# Designing a nanobody against a phosphotransferase system EIIB domain

The target, a phosphotransferase system EIIB component type 2/3 domain from Eubacteriales: MARAFKILSACGSGIATSSHVATSIRQGMADRGVNVEVRTCGVNEMSGLIDNVKPTIIVSTTSLESVRNVGDIKVMSGVPLLTGIGKNQFFDEMEGYLKSIS

The starting binder, a 118-residue nanobody (VHH): QVKLEESGGGLVQAGGSLRLSCAASGRTYSLDEMGWFRQTPGKERELVAAINLEDGDTHYADSVKGRFTISRDNAKSTVYLQMNSLKPEDTAVYYCAAFSERGLKVYWGPGTQVTVSS

Backbone model:
């Protein structure tokens, strides 16, 4: 069984867009044959979830300045998934990174 | 840092038109994209239209293609949403959004109500 890469997705304005971003990541990576698990959270929960989930990538549509433990984790903007502009480039970058560390 | 103010919402009969405006102020030179989202009670905000402020690339939700047009005036740090052929299904609160630092900062306006009566 292939192991799933763990993606943590953050939005700053409540739950309005977080489910859409997560769904887009799951579908985009499934289309490219990359197995991912996506967890959503608000920025206030992120430090604790980083420790528990140990994500490979953080996707964010909000500032992470208040998050103390981002460290060297790859950060990608979720905006292309919200706006639809640059979606393929987003998926190319995510796929390329995940394959480079697998 | 960035403040967004929407205007132009209101009540209109089906088949009518409205033009929404969103003026950005503050650190507007850092903005990469702007767009419009809409929300009905009990649902997530959904994309309506977005525009890249550098090259003018646009994207539209399927439900509004051919009826709505997003445009920009970079000198005024303002985007517009021209909404034609309005349907009752377009009734929602419309939110302006602005995106900076390659999307690590998202700003939202307070929203403006659009109501389309049949």
């Amino acid at each position: 069984m292939a192991r799933a890469f763990k993606i943590l997705s953050a939005c700053g304005s409540g739950i309005a867009t977080s489910s859409h971003v997560a769904t887009s990541i799951r579908q985009g990576m499934a289309d490219r044959g990359v197995n991912v698990e996506v967890r959503t959270c608000g920025v206030n929960e992120m430090s604790g979830l980083i420790d528990n989930v140990k994500p490979t990538i953080i996707v964010s549509t909000t500032s992470l300045e208040s998050v103390r433990n981002v460290g060297d984790i790859k950060v990608m903007s979720g905006v292309p998934l919200l706006t639809g502009i640059g979606k393929n480039q987003f998926f190319d970058e995510m796929e390329g990174y995940l394959k480079s560390i697998s | 840092q960035v403040k967004l103010e929407e205007s132009g919402g209101g009540l209109v009969q089906a088949g009518g038109s409205l033009r929404l405006s969103c003026a950005a102020s503050g650190r507007t030179y850092s903005l990469d994209e702007m767009g419009w989202f809409r929300q009905t009670p009990g649902k997530e905000r959904e994309l309506v239209a977005a525009i890249n402020l550098e090259d003018g690339d646009t994207h539209y939700a399927d439900s509004v293609k051919g009826r709505f047009t997003i445009s920009r005036d970079n000198a005024k740090s303002t985007v517009y949403l021209q909404m034609n052929s309005l349907k009752p299904e377009d009734t929602a609160v419309y939110y302006c959004a602005a995106f900076s630092e390659r999307g690590l900062k998202v700003y939202w306006g307070p929203g403006t109500q659009v109501t389309v009566s049949s």

Numbering runs sequentially along each chain and follows no antibody scheme. Every structure and every effect described here is a computational prediction of the interface, not a measurement.

The site spans a helical stretch of the target (V79, P80, L82, T83), the loop after it (G84, I85), a strand (V75 to S77) and another loop (T61 to L64). Initially, the binder's CDR1 and CDR2 sit by target T83 to I85, while CDR3 reaches across target V79, the strand and the T61 loop. The binder's framework touches target S13, A16, S19, L82 and T83.

Each round modifies the parent, meaning the best design so far. Substitutions are always in the binder.

## 1. E33M and G103R

The predicted effect of E33M in CDR1 with G103R in CDR3 is positive. Binder E33 hydrogen-bonds to target T83 and rests against target I85. Methionine gives up the bond and packs on both, plausibly a better match for their nonpolar surfaces than a carboxylate. Position 103 only grazes the target before and after, while binder H59 picks up target I85 and binder E101 picks up target P80. Neither substitution is tested alone, and both enter the parent.

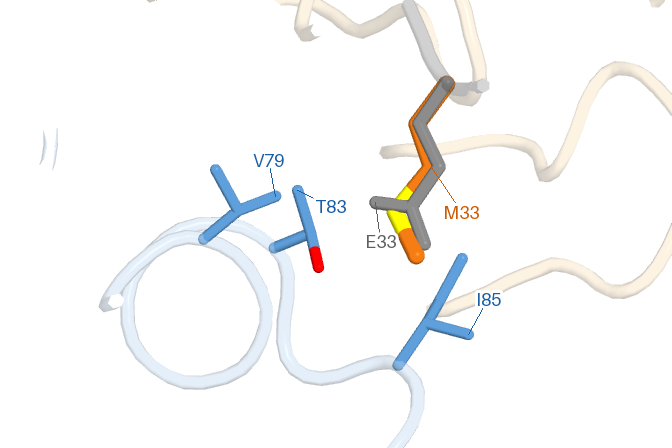
E33M beside target V79, T83 and I85, with the old side chain in gray, the new one in orange and target residues in blue. In every panel, a dashed line is a polar contact in that particular model; the text goes by what most predictions agree on, which may be fewer bonds.

## 2. I51S and F99L

Pairing I51S in CDR2 with F99L in CDR3 has a strongly negative predicted effect. The variant cannot be placed on the target with confidence, so there are no new contacts to read. In the parent, binder F99 covers target V79, L82 and T83, whereas I51 hardly reaches target I85. Leucine may be too small for that patch, or serine may unsettle CDR2. The parent stays.

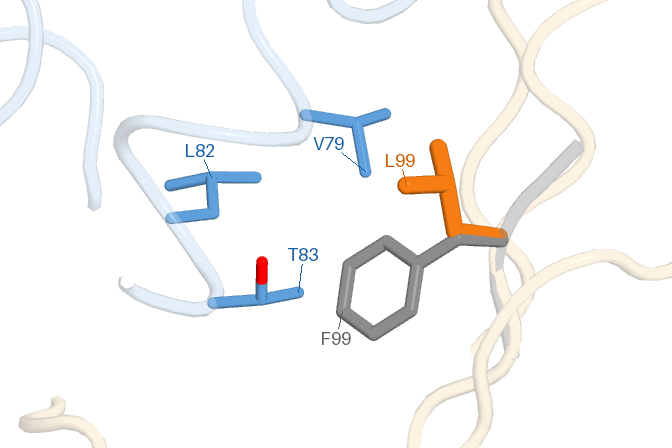
F99L near target V79, L82 and T83, with the variant overlaid on the parent's pose.

## 3. F99E and K105R

F99E and K105R, both in CDR3, give a strongly negative predicted effect. Again no reliable binding mode emerges. Binder K105 lies against target S63, and arginine preserves its charge. Replacing the F99 ring with a carboxylate on a largely nonpolar patch is the more drastic change and the likelier cause. Neither is kept.

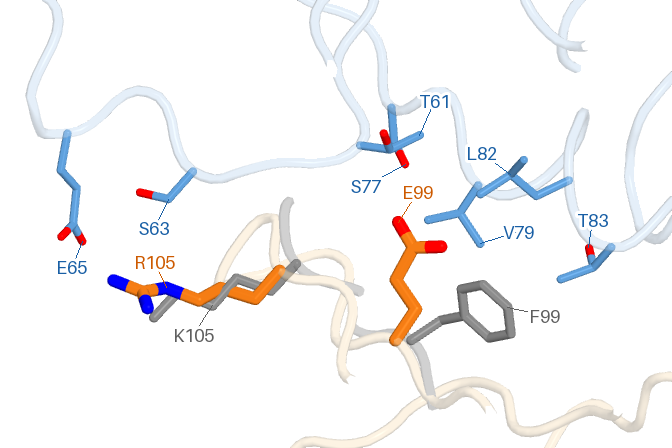
F99E and K105R overlaid on the parent's pose, near target T61, S63, V79, L82 and T83.

## 4. N52R and V106T

With N52R in CDR2 and V106T in CDR3, the predicted effect is positive. Binder N52 scarcely meets target I85, but the longer arginine packs against it. Threonine is about the size of valine and adds a hydroxyl, turning packing on target T61 into a hydrogen bond to its backbone. These gains appear to outweigh a lost backbone bond between binder L104 and target T62. Both substitutions carry forward.

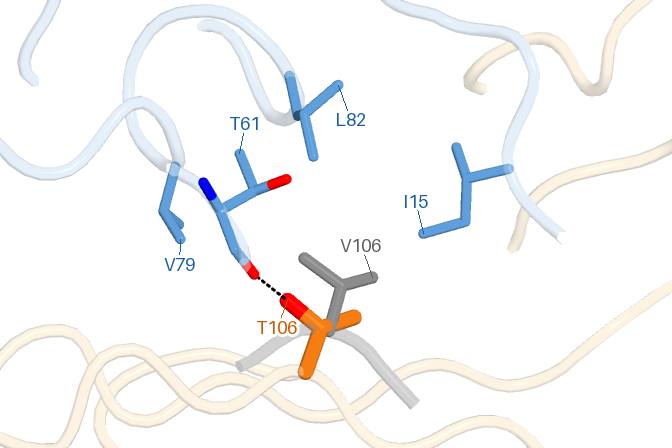
V106T among target I15, T61, V79 and L82.

## 5. A50N and E101D

The predicted effect is strongly negative for A50N in CDR2 plus E101D in CDR3. Asparagine retains alanine's packing on target T83 and adds a hydrogen bond to its backbone. Binder E101 lies along target S77, V79 and P80; the shorter aspartate bonds to S77 and touches V79 but misses P80. The new bonds may not repay the lost reach and the cost of burying polar groups. The pair is dropped.

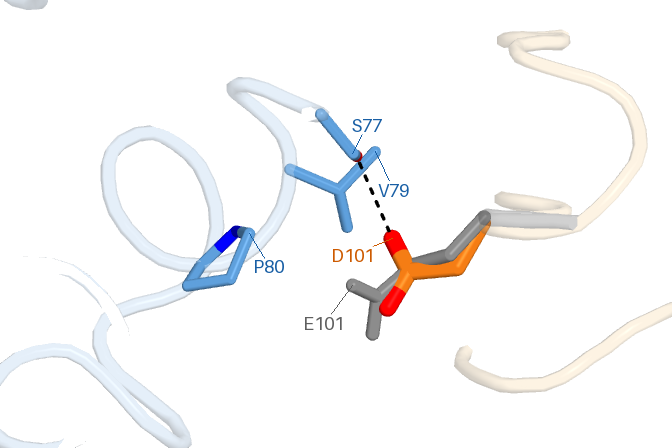
E101D beside target S77, V79 and P80.

## 6. M33V and L104Y

M33V and the CDR3 substitution L104Y produce a strongly negative predicted effect. Valine still touches target T83 but, unlike methionine, falls short of I85. Tyrosine keeps leucine's backbone bond to target S63 and its packing on S77, trading L64 for V75. Binder H59 also loses target I85, and binder E44 loses its bond to target S19. Poorer coverage of I85 is a plausible cause, and the parent is unchanged.

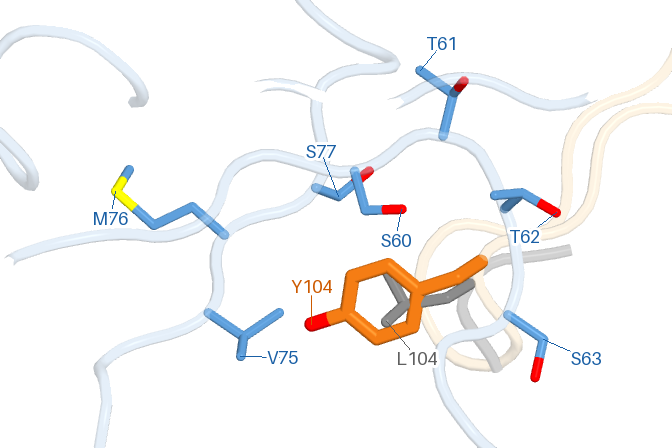
L104Y by target S60 to S63 and V75 to S77.

## 7. E101W and L104Q

For E101W with L104Q, the predicted effect is strongly negative. The whole binder shifts. Tryptophan keeps target P80 but leaves S77 and V79 for Q89 and F90. Glutamine packs on target M76 and bonds to E93 and the S77 backbone, abandoning the backbone pairing with S63. Binder F99 slides off target T83 toward S77 and P80, and binder H59 leaves target G84. The new contacts apparently cannot replace the old, so neither substitution is retained.

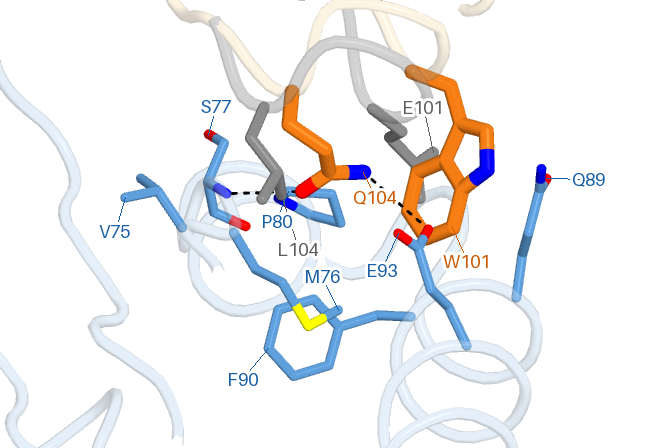
L104Q and E101W near target M76, S77, P80, Q89, F90 and E93, with the parent overlaid on the new pose.

## 8. M33F and T106V

Combining M33F with the reversion T106V has a negative predicted effect. Phenylalanine adds target V79 to methionine's contacts with T83 and I85, but binder R52 comes off I85. Valine cannot make threonine's bond to the target T61 backbone and only brushes the surface. Binder L104 does regain its backbone bond to target T62. The result is consistent with a useful hydroxyl at 106, though the ring could also be responsible. The parent stands.

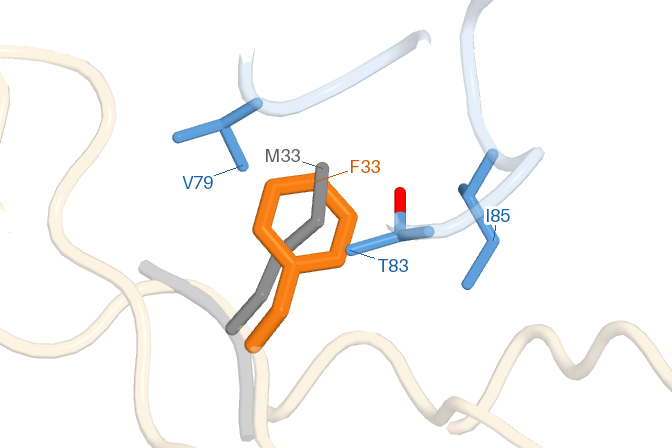
M33F next to target V79, T83 and I85.

## 9. E101Q and L104F

E101Q together with L104F is essentially neutral in the prediction. Glutamine covers target S77, V79 and P80 just as glutamate does, suggesting that the negative charge is dispensable. Phenylalanine gives up target L64 and spreads over S60, V75, M76 and S77, preserving the backbone bond to S63. The broader contact brings no clear benefit, so the parent remains.

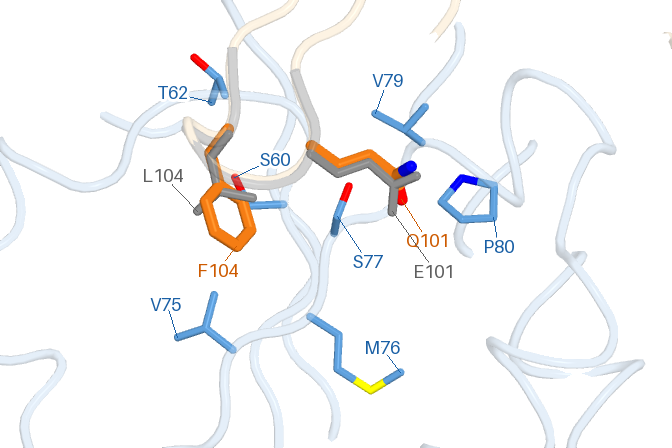
L104F and E101Q with target S60, V75 to S77, V79 and P80.

## 10. I51V and H59T

Two CDR2 substitutions, I51V and H59T, give a negative predicted effect. Position 51 remains at the fringe of target I85. Threonine keeps histidine's packing on target G84 and I85 and adds a bond to the T83 backbone, while binder M33 gains target V79. These contacts do not explain the decline, and the pair is discarded.

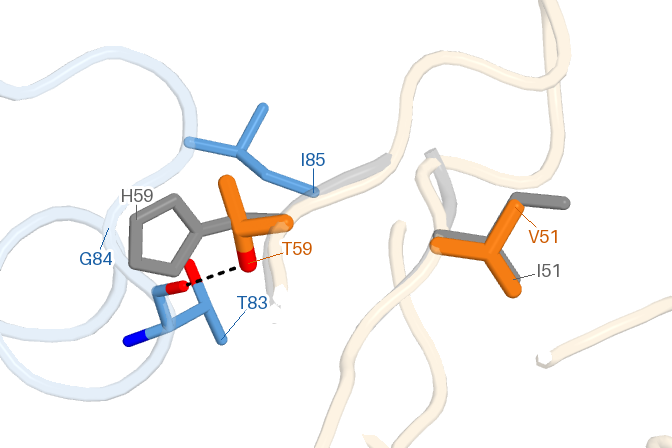
H59T and I51V by target T83, G84 and I85.

## 11. I51P and H59N

The predicted effect of I51P with H59N is strongly negative. No dependable model of the complex results. Binder I51 makes almost no target contact, but proline removes a backbone NH and could distort the strand leading into CDR2. Asparagine also takes away the histidine ring that lies on target G84 and I85. Either could matter, and neither is kept.

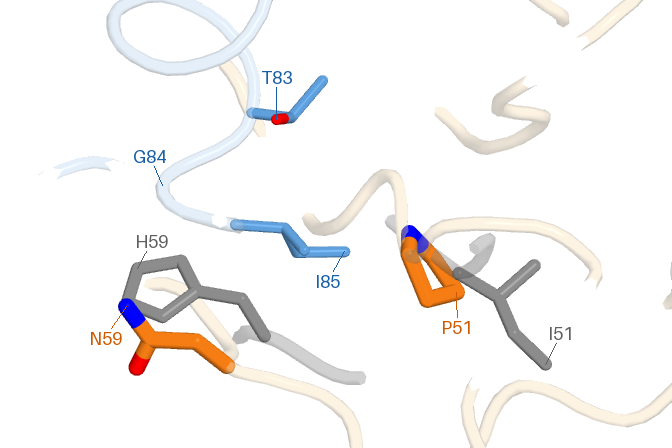
H59N and I51P overlaid on the parent's pose, beside target T83, G84 and I85.

## 12. M33F and D57W

Here M33F accompanies D57W in CDR2, and the predicted effect is strongly negative. The binder adopts a different pose. Binder D57 is only marginally in touch with target I85, whereas tryptophan packs on T61, T62, S63 and V79 and bonds to the T62 backbone. Position 33 moves from target T83 and I85 to T61 and L82. Since F33 keeps its usual partners in round 8, tryptophan probably drives the rearrangement. The parent is retained.

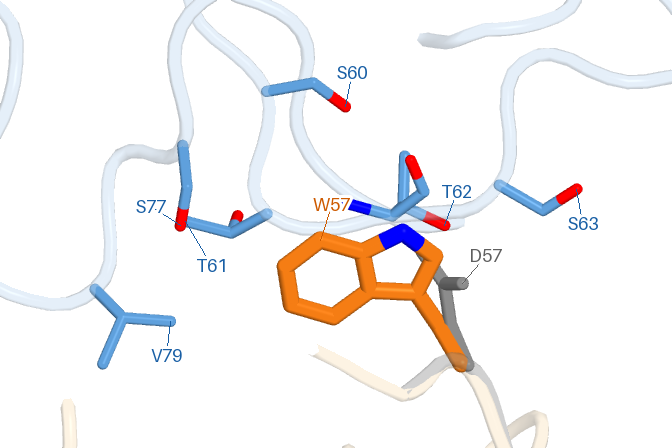
D57W near target T61, T62, S63 and V79, with the parent overlaid on the new pose.

## 13. F99Y and L104F

F99Y plus L104F yields a strongly negative predicted effect. Tyrosine bonds to target S77 and keeps V79 but loses phenylalanine's contact with T83. Binder F104 lies on the target strand as in round 9, now without the backbone bond to S63. Binder R52 loses target I85, and binder E101 loses target S77 and V79. Because L104F is tolerated in round 9, the added hydroxyl at 99 is the main suspect. Both are rejected.

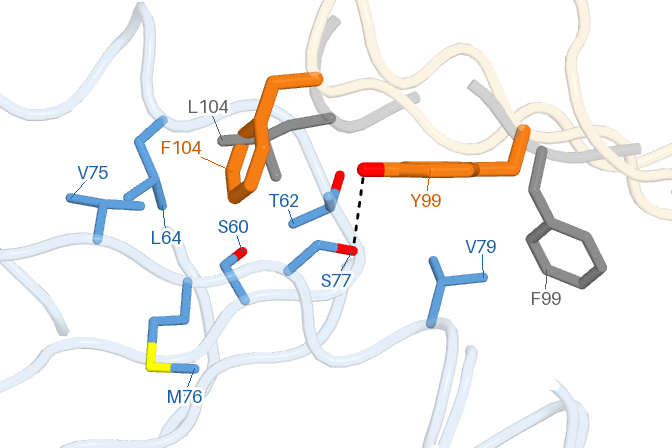
L104F and F99Y with target S60, V75 to S77 and V79.

## 14. R52M and H59K

Making R52M and H59K in CDR2 has a strongly negative predicted effect. Methionine packs on target I85 as arginine does, and lysine touches target G84 and I85 as histidine does. With the same partners throughout, the contacts leave this large drop unexplained. The parent keeps R52 and H59.

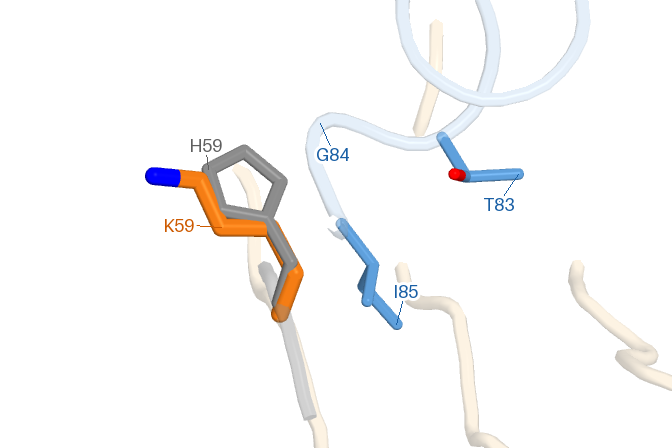
H59K alongside target T83, G84 and I85.

## 15. M33H and E101R

For M33H with E101R, the predicted effect is about neutral. Histidine preserves the packing on target T83 and I85, adding V79 and a hydrogen bond to T83, and binder D57 now rests on target I85. Arginine covers target S77, V79 and P80 despite reversing glutamate's charge, which suggests that length matters more than charge at 101. The parent does not change.

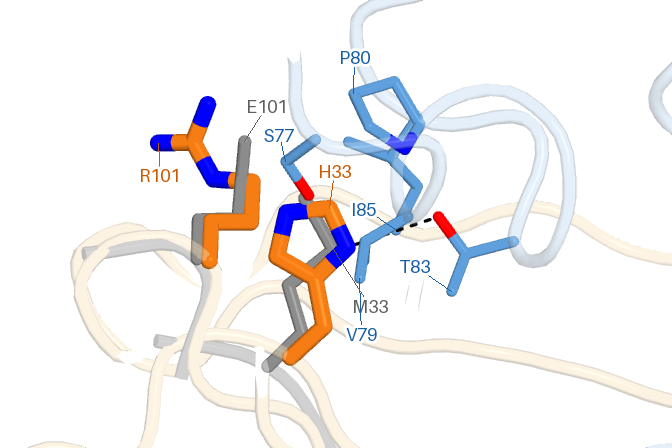
M33H and E101R around target S77, V79, P80, T83 and I85.

## 16. E101M and K105S

The CDR3 pair E101M and K105S has a positive predicted effect. Methionine meets the same target residues as glutamate, S77, V79 and P80, and its nonpolar chain should suit the valine and proline better. Binder K105 only skims target T61 and S63, and serine just skims T61. Next door, binder L104 recovers its backbone bond to target T62, perhaps because the loop settles more closely. The credit cannot be divided, and both join the parent.

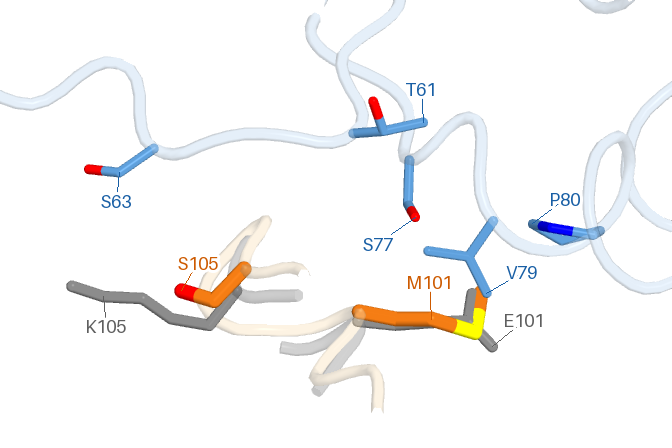
E101M and K105S with target T61, S63, S77, V79 and P80.

## 17. L104A and S105V

L104A with S105V is negative in its predicted effect. Alanine keeps the backbone bond to target T62 and contact with S77, but loses the S63 bond and leucine's packing on L64 and V75. Valine packs on target S63, which serine does not, yet this seems too little to compensate. The parent holds.

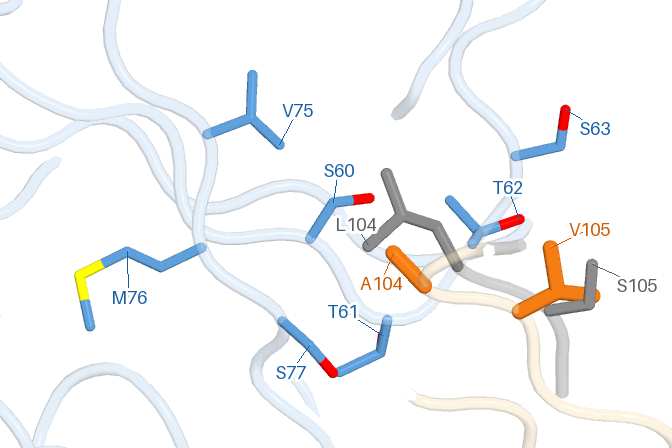
L104A and S105V near target T61 to S63 and V75 to S77.

## 18. I51K and F99N

The predicted effect is negative when I51K is paired with F99N. Lysine, like isoleucine, hardly contacts target I85. Asparagine keeps target V79 but loses T83, consistent with a small polar group covering less of the patch than phenylalanine. The contacts do not show why this pair costs less than the other pairs involving position 99. Neither is adopted.

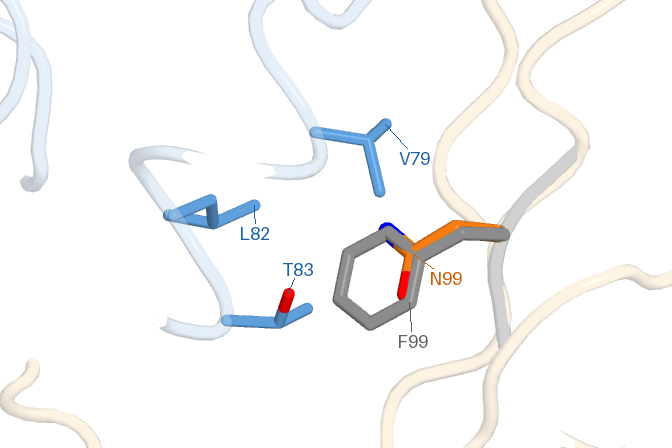
F99N facing target V79, L82 and T83.

## 19. I51Q and L104Y

I51Q and L104Y leave the prediction essentially unchanged. Position 51 stays peripheral. Tyrosine preserves the backbone bonds to target T62 and S63, releases L64, and packs on S60 and V75 to S77, while binder F99 gains target L82. This tolerance points toward M33V as the trouble in round 6, although the parents differ. The parent stays as it is.

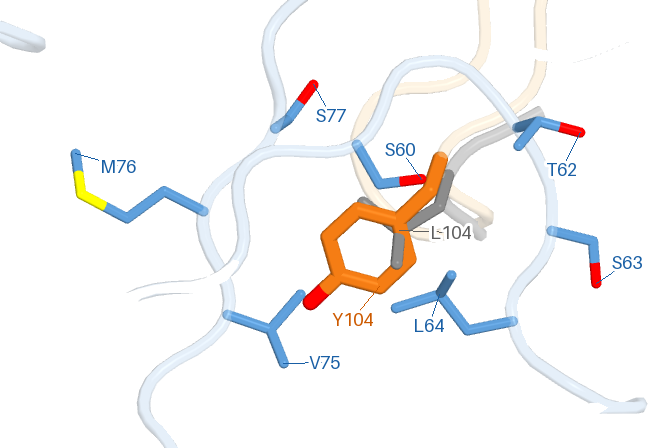
L104Y among target S60, T62 to L64 and V75 to S77.

## The final design and what the target wants

The best design overall is the one from round 16: QVKLEESGGGLVQAGGSLRLSCAASGRTYSLDMMGWFRQTPGKERELVAAIRLEDGDTHYADSVKGRFTISRDNAKSTVYLQMNSLKPEDTAVYYCAAFSMRRLSTYWGPGTQVTVSS

It carries E33M, N52R, E101M, G103R, K105S and V106T. Its predicted interface is confidently placed and far better than the starting one.

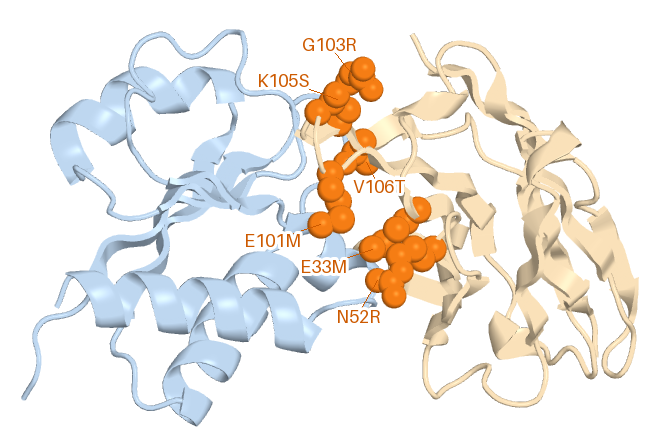
The final complex, with the target in pale blue, the binder in pale orange and side chains that differ from the start as orange spheres.

The predictions favor largely nonpolar coverage of target V79 to I85. Keep phenylalanine at binder 99, over target V79 and T83, since every pair that replaces it loses ground. Binder 33 seems to need enough reach for target T83 and I85, with methionine preferred and histidine tolerated. Binder 101 favors a long, flexible side chain across target S77, V79 and P80, with methionine in the best design. Around these, retain binder F37 on target L82, L47 and A50 on target T83, R52 on target I85 and H59 on target G84.

At the target's T61 loop, the predictions favor hydrogen bonds to the backbone: from threonine at binder 106 to target T61, and from the main chain of binder 104 to target T62 and S63. Position 104 also wants leucine or an aromatic ring against the target strand, while a small serine suffices at 105.

Avoid short side chains at binder 33, 101 and 104, tryptophan at 57 or 101, proline at 51, and added polar groups at 50 or 99. These are inferences from paired substitutions, but they share a lesson: an extra hydrogen bond seldom improves the prediction when the existing packing or pose is lost.